# Tuning a minibinder against a DUF4488 protein

The target is a DUF4488 domain-containing protein from Bacteroidota.

Target sequence: MRNVLLTLIISLAVLPASAQDQHIGTWQNNDNGDIGYVKFNAEGYAWFIINNTPQGGPSFTLDGEQCKMTYTVNYDAVPHTVDFIITSLESGQVVEKQLGIFAFKTDYQTMYLCLDLYRRNRPTTFEEDYTMVLARLWQ

Starting binder: SAVRKEFERLKYEAEAAKGPEEKMKRLHEAVKFVKKNGFKEEFFKFLADLAENEPDVARKVELFYVAVHLLFDSPGRLQ

Predicted complex (target, then binder):
């Protein structure tokens, strides 16, 4: 068996597909005049795009330092949880971690994403002042 | 105007806050005011200036998330 073929098959075998992957895609702020996006990919990277400027993904610059932004979700939690993690590519250390909760409308075209502004505590409820309403962008 | 004076007061109190917890509390109050009364563009620039002058990377990240909350609508506004 050729090692190259086996490595290629394993590399193509699949990112572990979550049976719960409704968050994957691009989500748009639903406010006229203010355009923002949140993006999740299947590889575990996330972006916040503000004024056409993306922050996040596998490599971005934060204060002159190269970083990555990853995420983890837990659909078995009630409410569902999401963590956003910024890690320095230069040091390998976690720079910051943001804890959140999320939920969908029944058609999965609207996400409620609640983030704690203080980053210390995971929200337990979708308080209006900390909750973003996001519409799924098809592309 | 009275609304402008309140906006300037909220910015001043956020800048003058003692410690990161108080600063974040004041910025959160300002976000709520700005979403209700306007000044979004001015406040976004204010946040950008705060972040640029902030030497601590973790504090810069906190200010980034304040800007996220500023620009994204809450459920009560969108109905």
């Amino acid at each position: 068996m050729r090692n190259v073929l086996l490595t290629l098959i394993i590399s193509l075998a699949v990112l572990p597909a979550s049976a719960q992957d409704q968050h994957i895609g691009t989500w748009q702020n639903n406010d006229n005049g203010d355009i923002g996006y949140v993006k999740f990919n299947a590889e575990g990277y996330a972006w916040f795009i503000i004024n056409n400027t993306p922050q996040g993904g596998p490599s971005f610059t934060l204060d002159g330092e190269q970083c990555k932004m990853t995420y983890t979700v837990n659909y078995d939690a009630v409410p569902h949880t999401v963590d956003f993690i910024i890690t320095s590519l230069e040091s390998g250390q976690v720079v910051e971690k943001q804890l959140g909760i999320f939920a969908f409308k029944t058609d999965y075209q609207t996400m409620y994403l609640c983030l704690d502004l203080y980053r210390r505590n995971r929200p337990t409820t979708f308080e209006e002042d900390y909750t973003m309403v996001l519409a799924r962008l098809w592309q | 105007s009275a609304v402008r004076k309140e906006f300037e007061r909220l910015k001043y109190e956020a800048e003058a806050a003692k410690g990161p917890e108080e600063k974040m509390k004041r910025l959160h109050e300002a976000v709520k005011f700005v979403k209700k009364n306007g000044f979004k563009e001015e406040f976004f620039k204010f946040l950008a200036d705060l972040a640029e002058n902030e030497p601590d990377v973790a504090r810069k990240v906190e200010l980034f998330y304040v800007a996220v909350h500023l620009l994204f609508d809450s459920p009560g506004r969108l109905q």

All structures and effects on binding described here are computed, and none has been tested by experiment.

## Trial 1: E62→Q and Y65→F

With E62→Q and Y65→F, both in binder helix 4, predicted affinity rises sharply. The starting design has no dependable pose, whereas F65 now settles against target F48, I86, Q98 and L115, and Q62 hydrogen-bonds to target E96. Dropping a hydroxyl should suit that largely nonpolar patch, and an amide avoids repelling E96, though the two contributions cannot be separated. This design becomes the parent.

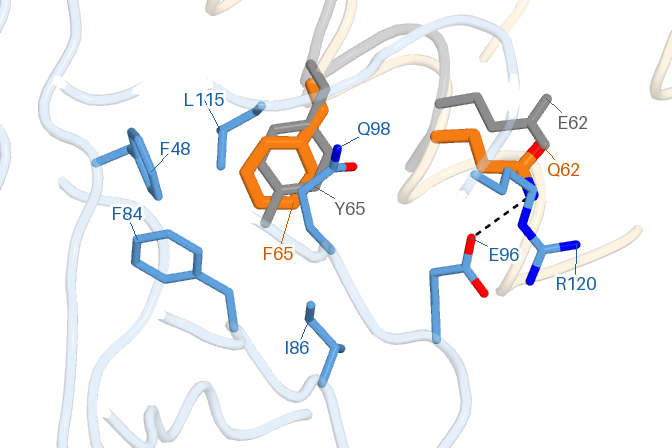
Y65→F and E62→Q near target F48, I86, E96, Q98 and L115, with old side chains gray, new ones orange and target residues blue. Here and below, any dashes link polar atoms that lie close in one sampled model; the description keeps to bonds found in a majority of the models.

## Trial 2: F65→A and R77→Y

Replacing F65→A in helix 4 and R77→Y in the binder's tail is predicted to impair binding severely. In the parent, F65 covers the F48 patch and the R77 backbone hydrogen-bonds to target E128; the variant cannot be placed reliably. Losing the ring probably hurts, but tyrosine may share the blame. The parent stays.

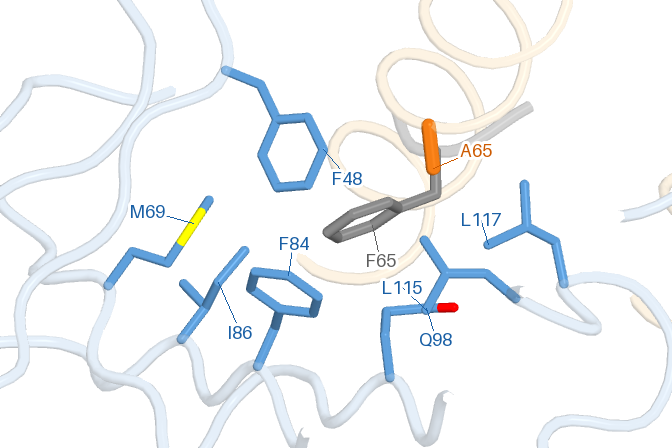
F65→A with target F48, I86, Q98 and L115.

## Trial 3: D73→N

D73→N, in the loop after helix 4, comes out ahead in the prediction. D73 lay against target D31 and made a backbone hydrogen bond to target N29, while N73 only grazes target D31, T131 and M132. Relief of repulsion between two aspartates is the likely benefit. Binder H69 also gains a hydrogen bond to target Y118, although binder K32 loses its salt bridge to target D129. N73 is carried forward.

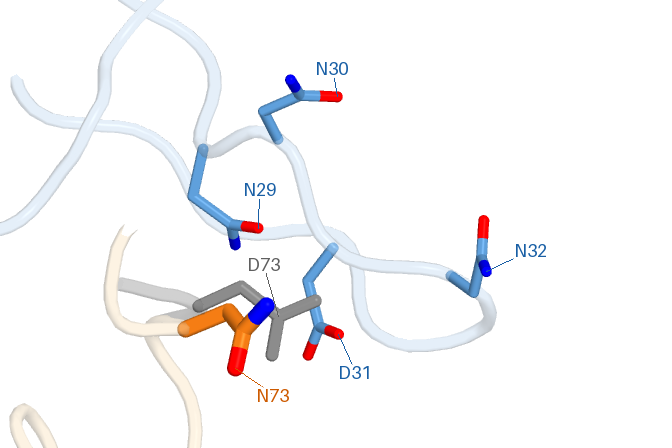
D73→N beside target N29, N30, D31 and N32.

## Trial 4: N73→R

Predicted affinity falls with N73→R. Arginine trades asparagine's light contacts for packing on target D31 and backbone hydrogen bonds to N29 and V133, but forms no salt bridge. Meanwhile binder F72 comes off target F48, so the longer side chain may shift the loop at the expense of nearby packing. Asparagine stays.

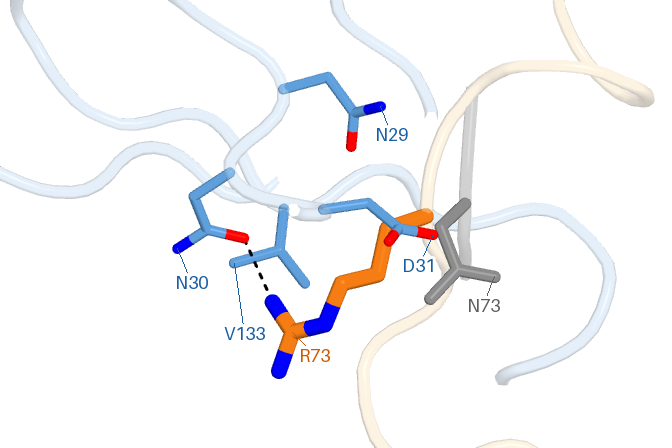
N73→R beside target N29, D31 and V133.

## Trial 5: L78→V and Q79→W

The tail replacements L78→V and Q79→W are inferior by the score. L78 rested on target Y112, F126 and T131, whereas the shorter valine holds no lasting contact, and neither residue at 79 does either. Binder F44 and H69 also lose contacts. Leucine's reach probably matters, though it is not tested alone. Both replacements are dropped.

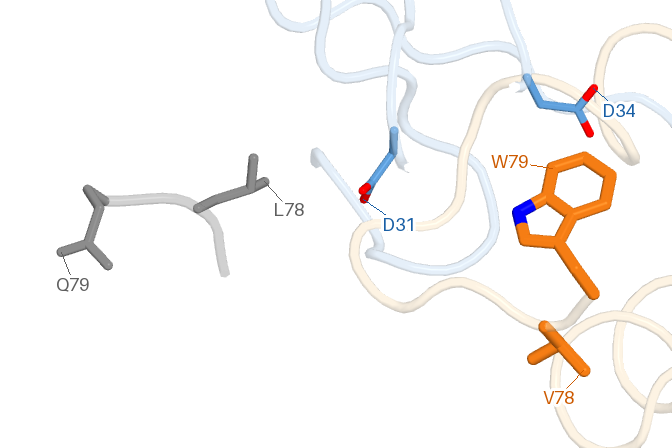
L78→V and Q79→W, with the old binder superimposed on the new pose and target D31 and D34 drawn.

## Trial 6: K32→P

K32→P, in binder helix 2, is predicted to improve binding. Lysine and proline alike only brush target D129, so direct contacts do not explain the gain. Proline may reshape the helix: binder H28 leaves target Y130 to pack on L117 and hydrogen-bond to its backbone, and binder K25 takes over from M24 on target Y118. The variant becomes the parent.

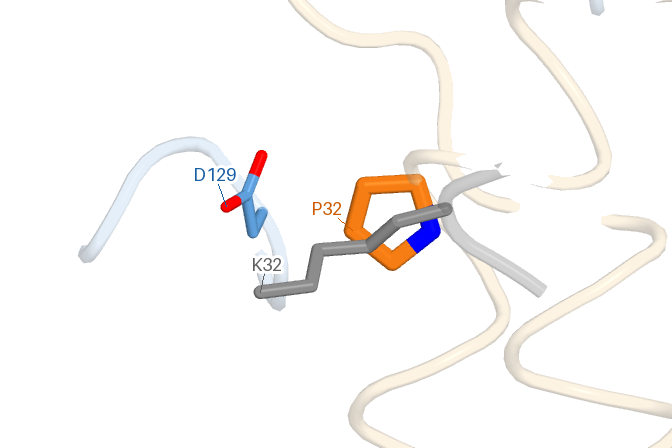
K32→P opposite target D129.

## Trial 7: V57→W and R77→Y

Together, V57→W in helix 4 and R77→Y in the tail come out far behind in the prediction. Tryptophan adds target L62 and C67 to valine's contacts with target E65 and V95, but binder V61 loses target L62 and binder Q62 loses E96, suggesting crowding. Y77 merely skims target N32, giving up arginine's packing on V133 and hydrogen bond to the N30 backbone. Either replacement could be responsible, and neither is kept.

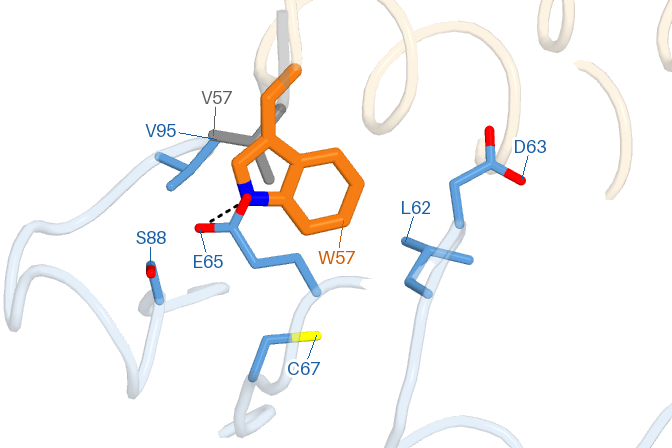
V57→W among target L62, E65, C67 and V95.

## Trial 8: H28→F and N73→K

H28→F in helix 2, combined with N73→K, lowers predicted affinity. Phenylalanine still packs on target L117 and Y118 but cannot make histidine's hydrogen bond to the L117 backbone. In this parent, N73 packs on target Y130 and hydrogen-bonds to the D129 backbone; lysine moves toward N29, D31 and V133, much as arginine did. Each replacement thus gives up a hydrogen bond that may matter. The parent stands.

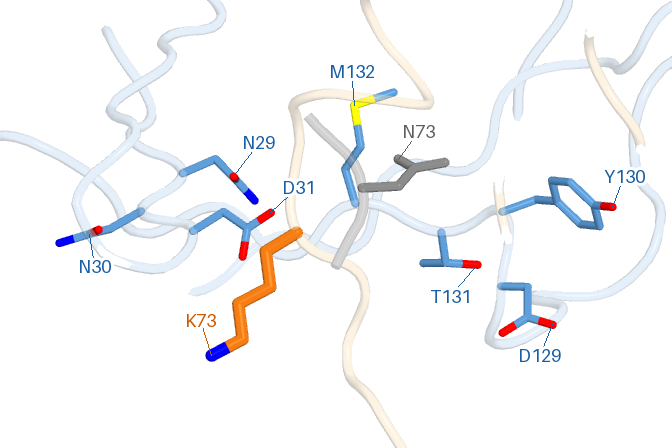
N73→K with target N29, D31, D129 and Y130.

## Trial 9: H69→S and L71→K

The helix 4 pair H69→S and L71→K is superior by the score. Serine surrenders histidine's packing on target L117 and hydrogen bond to the D129 backbone, and scarcely reaches Y130. Lysine keeps leucine's contact with target I50 while adding a salt bridge to D34, a hydrogen bond to N51 and a backbone hydrogen bond to N29. Its greasy stem and charged tip seem well matched to this acidic rim, although its effect is not isolated. Both replacements enter the parent.

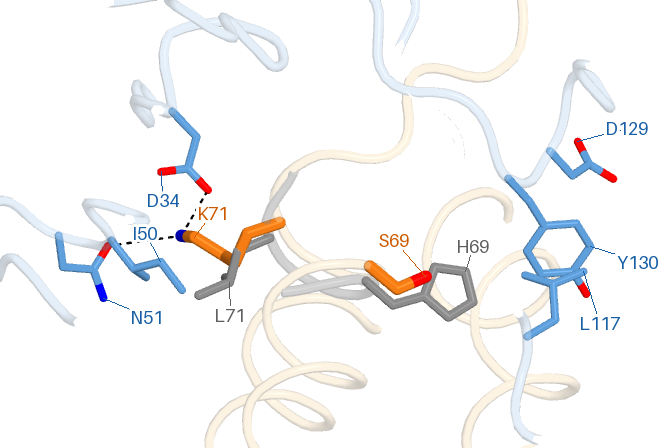
L71→K and H69→S with target D34, I50, N51, L117, D129 and Y130.

## Trial 10: S74→W

Predicted affinity falls steeply with S74→W, in the binder's final loop. Serine hydrogen-bonds to target N29 and to the backbones of T131 and V133. Tryptophan packs on target Y130, T131 and M132 but keeps none of those bonds, and binder F65 slips off target L115. The loop apparently needs a small polar residue to lie close to the target's strand. Serine is retained.

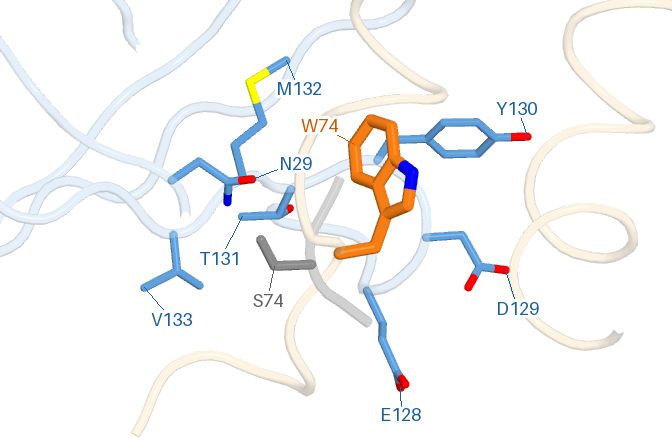
S74→W against target N29, Y130, T131, M132 and V133.

## Trial 11: V68→I

V68→I, in helix 4, is predicted to impair binding. Both residues pack on target F48, so the extra carbon gains no new partner. Binder F64 loses F48, and binder K71 and S74 each lose a hydrogen bond, which suggests a snug site where added bulk displaces the neighbors. Valine stays.

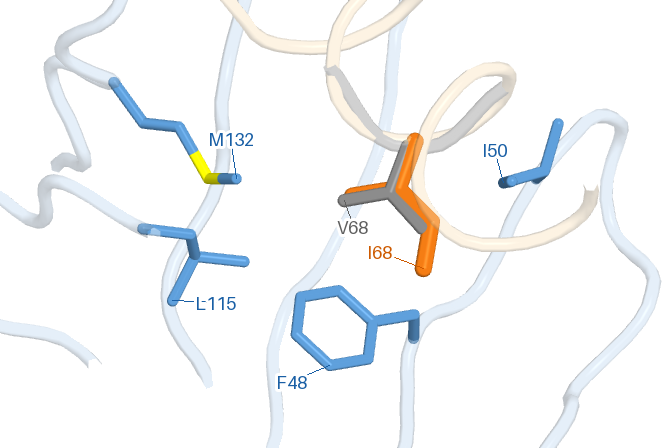
V68→I near target F48, I50, L115 and M132.

## Trial 12: Q62→R

Q62→R leaves predicted affinity about level. Glutamine by now only lightly contacts target E96 and R120. Arginine forms a salt bridge with E96 but also approaches the positive R120, and the two effects plausibly cancel. The parent keeps glutamine.

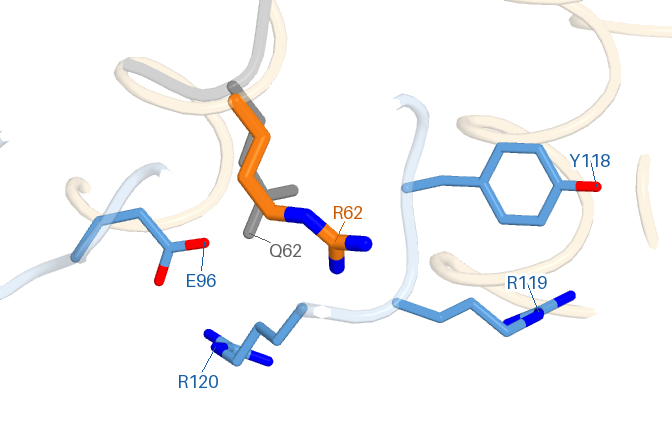
Q62→R near target E96 and R120.

## Trial 13: K60→N

With K60→N in helix 4, predicted affinity drops a long way. Lysine packed on target D63, and the variant has no trustworthy pose. That contact alone hardly explains so large a loss, though positive charge near the aspartate may help, and asparagine is a poorer helix former. The replacement is discarded.

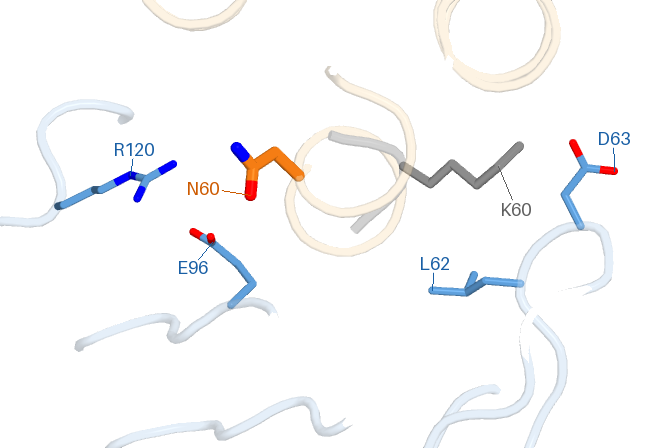
K60→N, with the variant superimposed on the parent's pose, near target L62, D63 and E96.

## Trial 14: A58→S

A58→S, also in helix 4, makes little difference in the prediction. Alanine just reaches target V95, while serine hydrogen-bonds to the V95 backbone and to E96. Such bonds may only replace ones made with water, and binder R77 loses its salt bridge to target D31. Alanine remains.

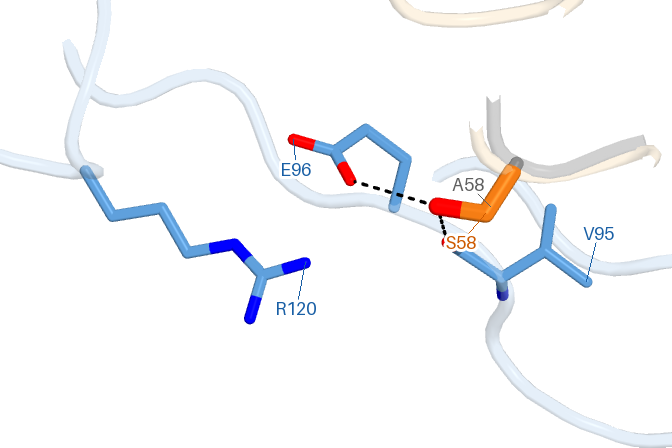
A58→S beside target V95 and E96.

## Trial 15: N73→M

N73→M comes out behind in the prediction. Methionine extends the packing from target Y130 to T131 and M132, but the hydrogen bond to the D129 backbone disappears, and binder S74 loses hold of target V133. Taken with aspartate, arginine and lysine, this suggests that the position prefers a short, neutral, polar side chain. The parent is unchanged.

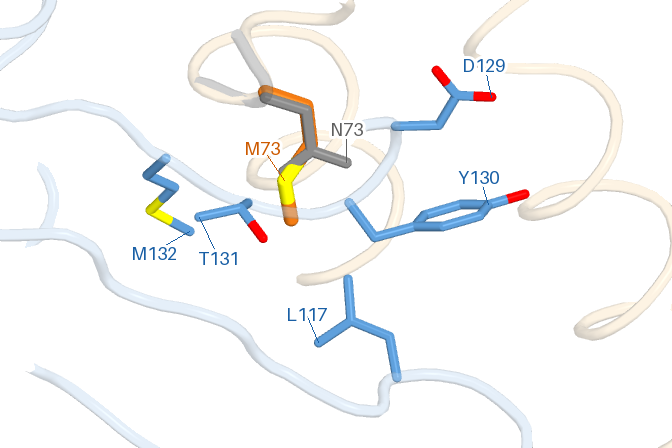
N73→M alongside target D129, Y130, T131 and M132.

## Trial 16: K25→R and V61→A

K25→R in helix 2 and V61→A in helix 4 score about the same as the parent. Arginine packs on target Y118 as lysine did. Alanine keeps target E96 but loses L62 and I86, perhaps offset by binder K60, F64 and F65 newly reaching target L62, M69 and F84, respectively. Neither replacement is adopted.

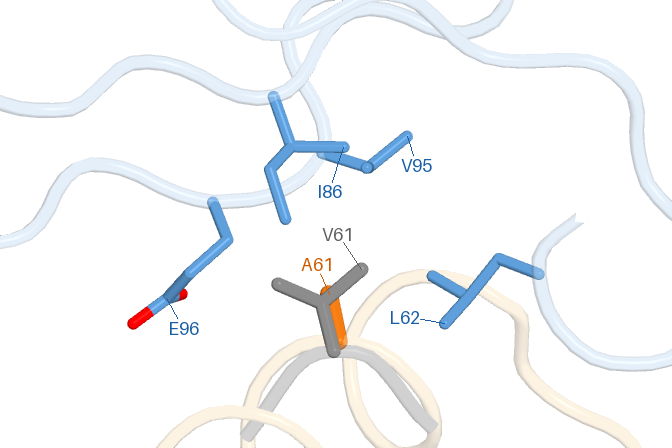
V61→A facing target L62, I86, V95 and E96.

## What this target wants from a binder

The best design comes from trial 9 and carries K32→P, E62→Q, Y65→F, H69→S, L71→K and D73→N. Its interface is confidently modelled, and its predicted binding is far better than that of the starting design.

Final binder: SAVRKEFERLKYEAEAAKGPEEKMKRLHEAVPFVKKNGFKEEFFKFLADLAENEPDVARKVQLFFVAVSLKFNSPGRLQ

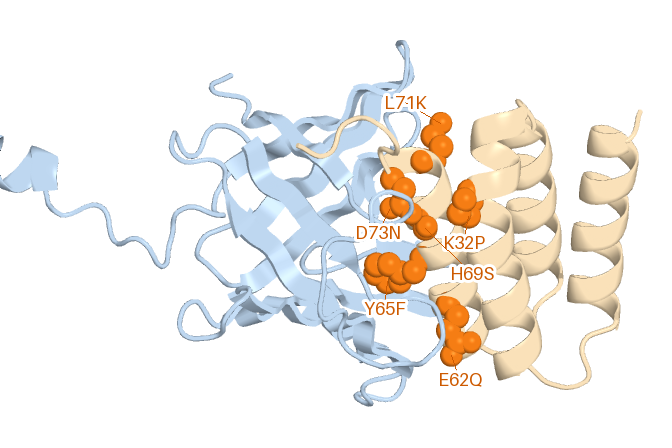
The final complex, with the target pale blue, the binder pale orange and side chains that differ from the start as orange spheres.

The predictions favor a nonpolar face on binder helix 4, with F64, F65, V68 and F72 gathered around target F48. Position 65 appears to want an aromatic ring, and 68 prefers valine to isoleucine. Lysines flank this face, binder K60 at target D63 and binder K71 at target D34.

The following loop does best with small polar residues, N73 and S74, hydrogen-bonding to the target backbone between D129 and V133. Binder R77 then pairs with target D31, and binder L78 reaches target Y112 and F126. On binder helix 2, proline is favored over lysine at 32, with H28 lying on target L117 and Y118. Binder positions 25, 58, 61 and 62 tolerate some variation.

The predictions argue against acidic or long side chains at 73, bulk at 68 or 74, and asparagine at 60. Tryptophan at 57, tyrosine at 77 and valine at 78 are also suspect, though each is seen only in combination. Added contacts offer little when they disturb the packing and backbone hydrogen bonds already in place.